Q: How does a binder grip a site where arginines and lysines, which are costly to strip of water, sit among hydrophobic side chains? The target is a 4'-phosphopantetheinyl transferase domain-containing protein from leotiomyceta.

Target sequence: MRAPFPLALRIGTDIVATNRISSLVQPDIRRLVRLANRFLLPQELEDLRRRFPHWQDADRQDQLARRQLAAWIAGRWASKEAAKKAWNASLLSFRDLRVGIESDGAVHVVCDTRLTTPTTSDHSIPSTSTSTTPSEVTEQTAQLSISHDGDYAIATVLATPLHPDISAELGRRKAEAEAKVKRPSGPRGG

Starting 64-residue minibinder: VKRTIYESDEIIEVELRESDGDYDALVNEFVDVIHEYGDNDPDIYGRHKDDDGNDVYKIIIKKQ

A: It has to suit both charge and shape. Every structure and binding change here is a computational prediction, not an observation.

Q: Binder Gly38, in a loop, and Pro42, on strand 3, both contact target Arg38. Before I order G38D+P42M, does it hurt binding?

A: No, predicted binding improves greatly, and this becomes the parent sequence for further mutations. In a shifted pose, Asp38 forms salt bridges with target Arg34 and Arg38, while Met42 lies against target Arg38 and makes a backbone hydrogen bond to Arg95. Charge pairing probably helps, though the two contributions cannot be separated.

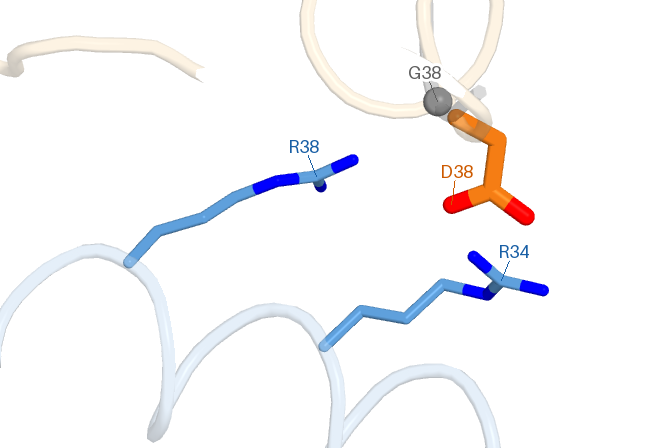
G38D beside target Arg34 and Arg38, with the old binder overlaid on the new pose: old residue gray, new orange, target blue. In every panel, a dashed line is a polar contact in that particular model; the text goes by what most predictions agree on, which may be fewer bonds.

Q: Binder Ile11, on strand 2, has no steady partner in this parent. Does the I11R variant hold on more tightly?

A: Seemingly not; its modelled grip stays similar, so the parent stands. Arg11 reaches target Val181, which offers its charge nothing to pair with.

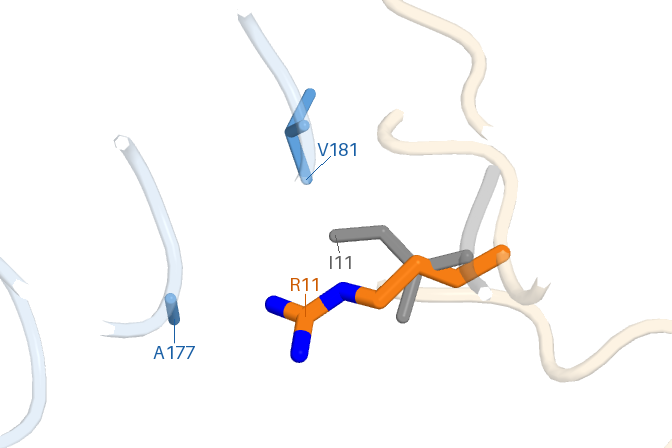
I11R near target Ala177 and Val181.

Q: Binder Asp43, on strand 3, pairs with target Arg95. Binder Arg47, in a loop, pairs with target Asp14 and makes a backbone hydrogen bond to Glu81. Explain what D43H+R47P does.

A: It severely impairs predicted binding and is dropped. The pose shifts, His43 rests on target Thr116, and Pro47 only grazes target Glu81 and Ala89. Losing both salt bridges together may be the cause.

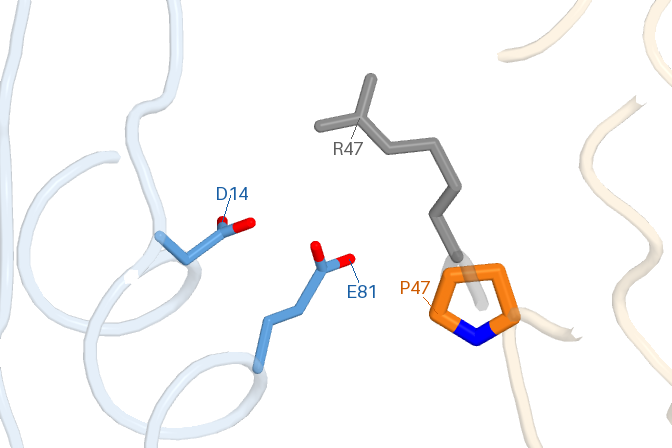
R47P near target Asp14 and Glu81.

Q: Binder Phe30, on the helix, touches target Trp77, and His48, on strand 4, touches target Ser90. What consequence does F30L+H48Y have?

A: Computed binding becomes much stronger, and both mutations carry forward. Leu30 still meets Trp77, while Tyr48 covers target Ala89 and Ser90. The pose shifts, bringing binder Ser8 and Ile11 against target Lys180. A better overall fit is plausible, but neither mutation can take sole credit.

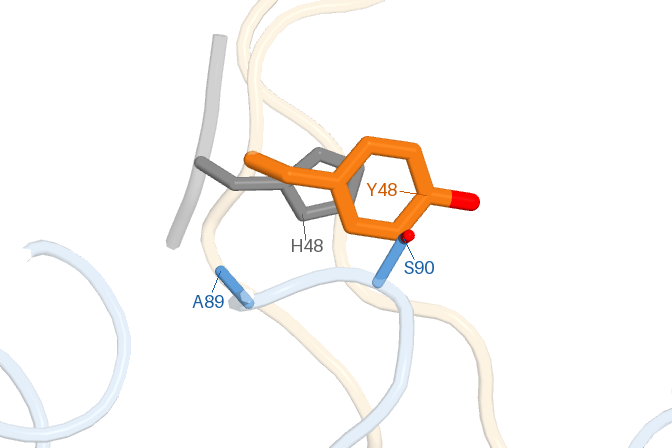
H48Y near target Ala89 and Ser90.

Q: Binder Ser8, in a loop, hydrogen-bonds to the backbone of target Lys180, and helical Val31 sits against target Leu24 and Leu35. Should I expect S8F+V31R to boost binding?

A: No, expect a steep decline; the parent stays. In a shifted pose, Phe8 touches target Lys180 and Val181 without that hydrogen bond, and the new arginine meets target Ser23 and Leu24. The lost bond and a charge beside leucine could both be costly.

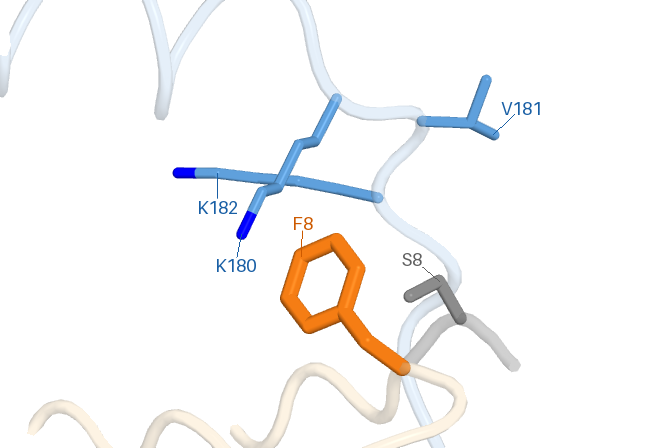
S8F near target Lys180, Val181 and Lys182.

Q: Binder Tyr6, on strand 1, lies along target Val181, Arg183 and Pro184, and Tyr48 covers target Ala89 and Ser90. Before I order Y6D+Y48L, does it hurt?

A: Yes, predicted binding suffers, so both tyrosines stay. Asp6 keeps only Val181, and binder Glu13 and Glu15 lose salt bridges to target Arg183. Leu48 retains the same partners. The smaller side chains may supply too little packing surface.

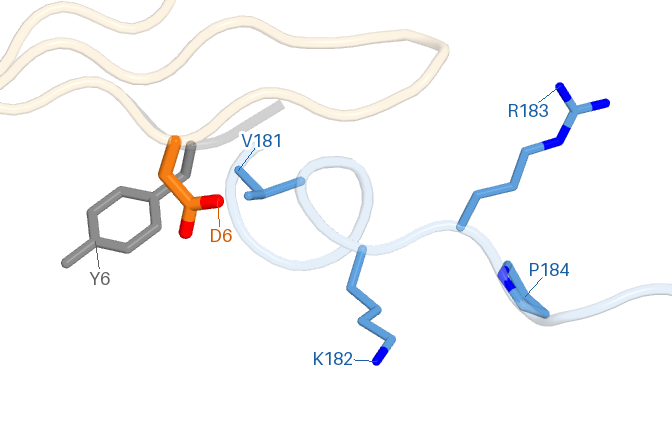
Y6D near target Val181, Lys182, Arg183 and Pro184.

Q: Binder Tyr23, on the helix, brushes target Arg20, and Asp38 pairs with target Arg34. Does the Y23G+D38L variant hold on more tightly?

A: Seemingly not; its modelled grip loosens sharply, and it is dropped. Gly23 has no steady contact, and Leu38 touches Arg34 without a salt bridge. That loss may matter, as may glycine's tendency to destabilize helices.

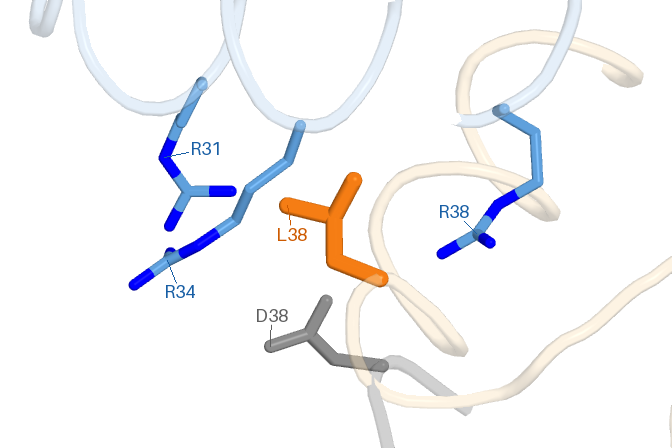
D38L near target Arg31, Arg34 and Arg38.

Q: Binder Val27, on the helix, touches target Arg20. Explain what V27F does.

A: It enhances predicted binding and joins the parent sequence. Phe27 reaches target Arg20, Ile21, Leu24, Leu35 and Trp77. The ring probably fills a largely hydrophobic hollow that valine is too short to span.

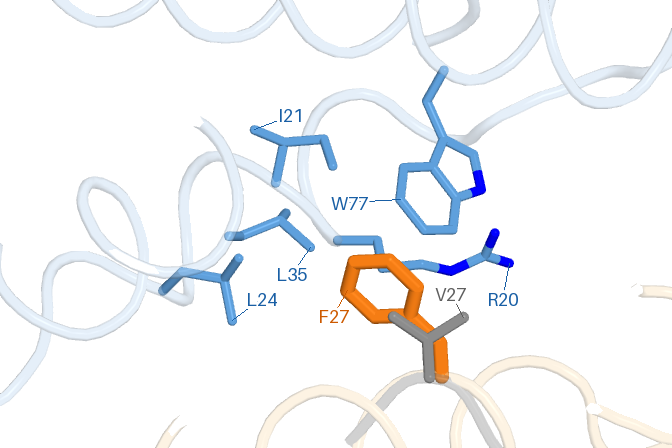
V27F near target Arg20, Ile21, Leu24, Leu35 and Trp77.

Q: Binder Val31 now touches target Leu24 and Arg31, and Tyr45, on strand 3, lies over target Leu91, Leu92 and Ser93. What consequence does V31I+Y45F have?

A: Essentially none is predicted, so the parent stands. Ile31 adds target Leu35, but binder Phe27 and Ile34 lose it. Phe45 keeps the same partners, suggesting that the hydroxyl is dispensable.

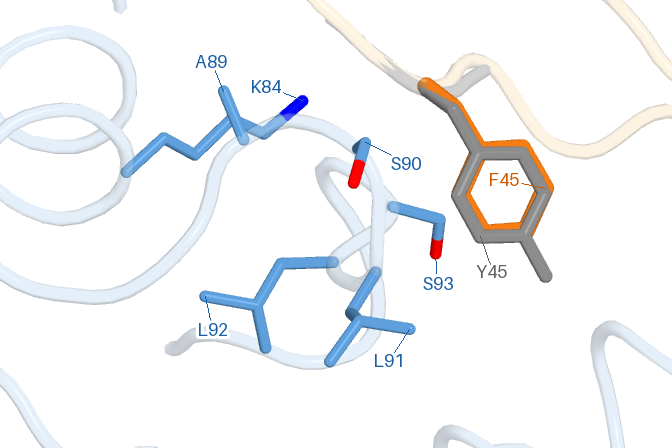
Y45F near target Lys84 and the loop from Ala89 to Ser93.

Q: Binder Glu7, on strand 1, grazes target Val181, and Asp43 grazes target Ser93. Should I expect a boost from E7Y+D43N?

A: No, expect no real change, and neither is kept. Tyr7 remains peripheral. Asn43 hydrogen-bonds to Ser93, perhaps merely replacing a bond to water.

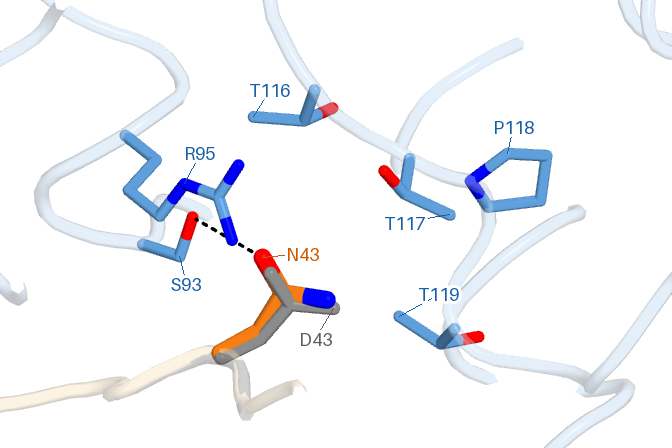
D43N near target Ser93, Arg95 and Thr116 through Thr119.

Q: Binder Glu10, in a loop, forms a salt bridge with target Lys180. Before I order E10G, does it hurt?

A: No, it is predicted to be neutral, and the parent stays. Gly10 has no steady contact, so that bridge seems to contribute little, as is common for exposed charge pairs.

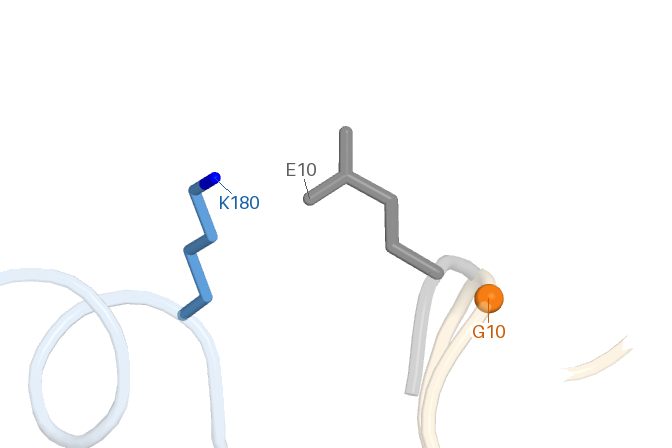
E10G near target Lys180.

Q: Binder His35, on the helix, hydrogen-bonds to target Arg34, and Arg47 still engages target Asp14 and Glu81, near the like charge of Lys85. Does H35D+R47P hold on more tightly?

A: Seemingly not; the computed grip is similar, leaving the parent in place. Asp35 pairs with target Arg31 and Arg34, while Pro47 rests on Glu81 and loses Asp14. The new bridges may offset that loss, or proline may cost little in this parent.

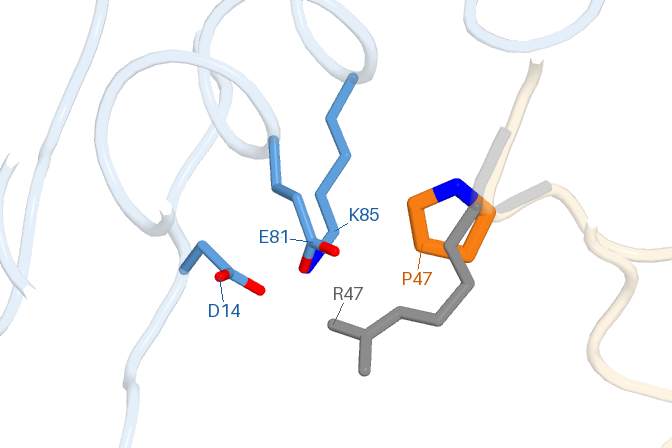
R47P near target Asp14, Glu81 and Lys85.

Q: On binder strand 2, Ile11 touches target Lys180 and Val181, while Glu13 touches Val181 and pairs with target Arg183. Explain what I11E+E13I does.

A: It leaves predicted binding about the same and is not kept. Glu11 meets target Ala177 and Lys180, and Ile13 meets target Glu178 and Val181. New packing may balance the lost charge pairing.

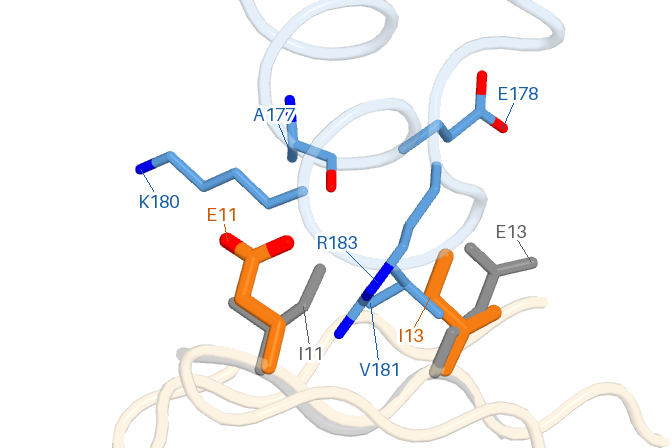
I11E+E13I near target Ala177, Glu178, Lys180, Val181 and Arg183.

Q: Binder Tyr23 still brushes target Arg20, and Tyr45 covers target Leu91 through Ser93. What consequence does Y23K+Y45A have?

A: Modelled binding becomes weaker, so the parent stands. Lys23 remains marginal, and Ala45 only skims target Lys84, Leu92, Ser93 and Phe94. Losing the ring over that loop is a likely cause, though position 23 may contribute.

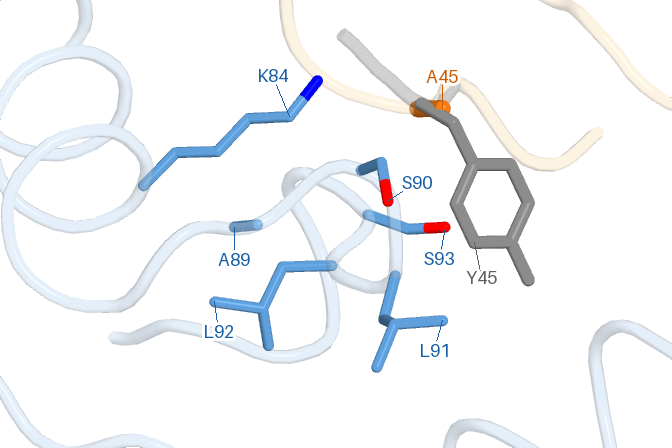
Y45A near target Lys84 and the loop from Ala89 to Ser93.

Q: With binder Glu13 contacting target Val181 and Arg183, should I expect E13Y to boost binding?

A: No, expect little change, and it is not kept. Tyr13 retains Val181, while binder Glu10 switches from target Lys180 to Arg183, possibly compensating for the lost bridge.

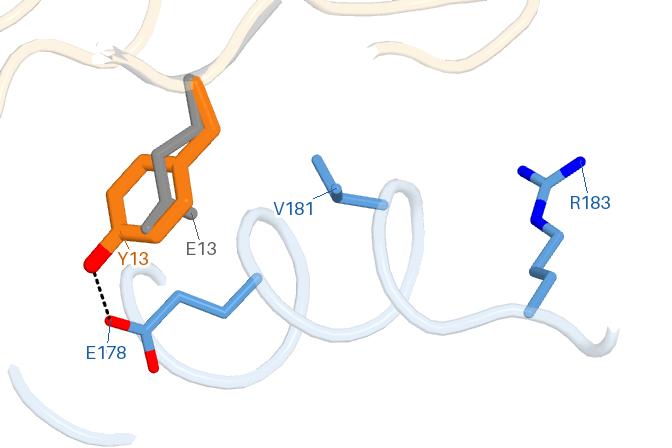
E13Y near target Glu178, Val181 and Arg183.

Q: Which design ranks best overall?

A: The one carrying V27F+F30L+G38D+P42M+H48Y. It is predicted to bind far better than the start, with a confidently modelled interface.

Its sequence: VKRTIYESDEIIEVELRESDGDYDALFNELVDVIHEYDDNDMDIYGRYKDDDGNDVYKIIIKKQ

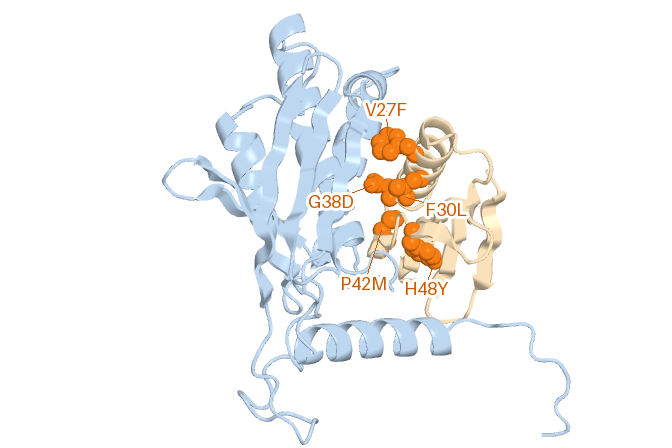
The final complex, target pale blue and binder pale orange, with side chains that differ from the start as orange spheres.

Q: What does this target want from a binder?

A: The predictions favor hydrophobic packing bordered by acids. On the binder helix, that means an aromatic ring at 27, with Leu30 and a branched hydrophobic residue at 31, facing the patch around target Leu24 and Trp77. Binder Asp38 pairs with target Arg34, and Met42 rests on target Arg38. Rings at binder positions 6, 45 and 48 cover the target's loops, though the evidence for all but position 27 comes from paired mutations.

The predictions disfavor variants that strip those rings, remove Asp38 while putting glycine in the helix, replace Ser8 while placing arginine at 31, or break the salt bridges at 43 and 47 together. Binder positions 7, 10, 11 and 13 appear tolerant of the changes tried.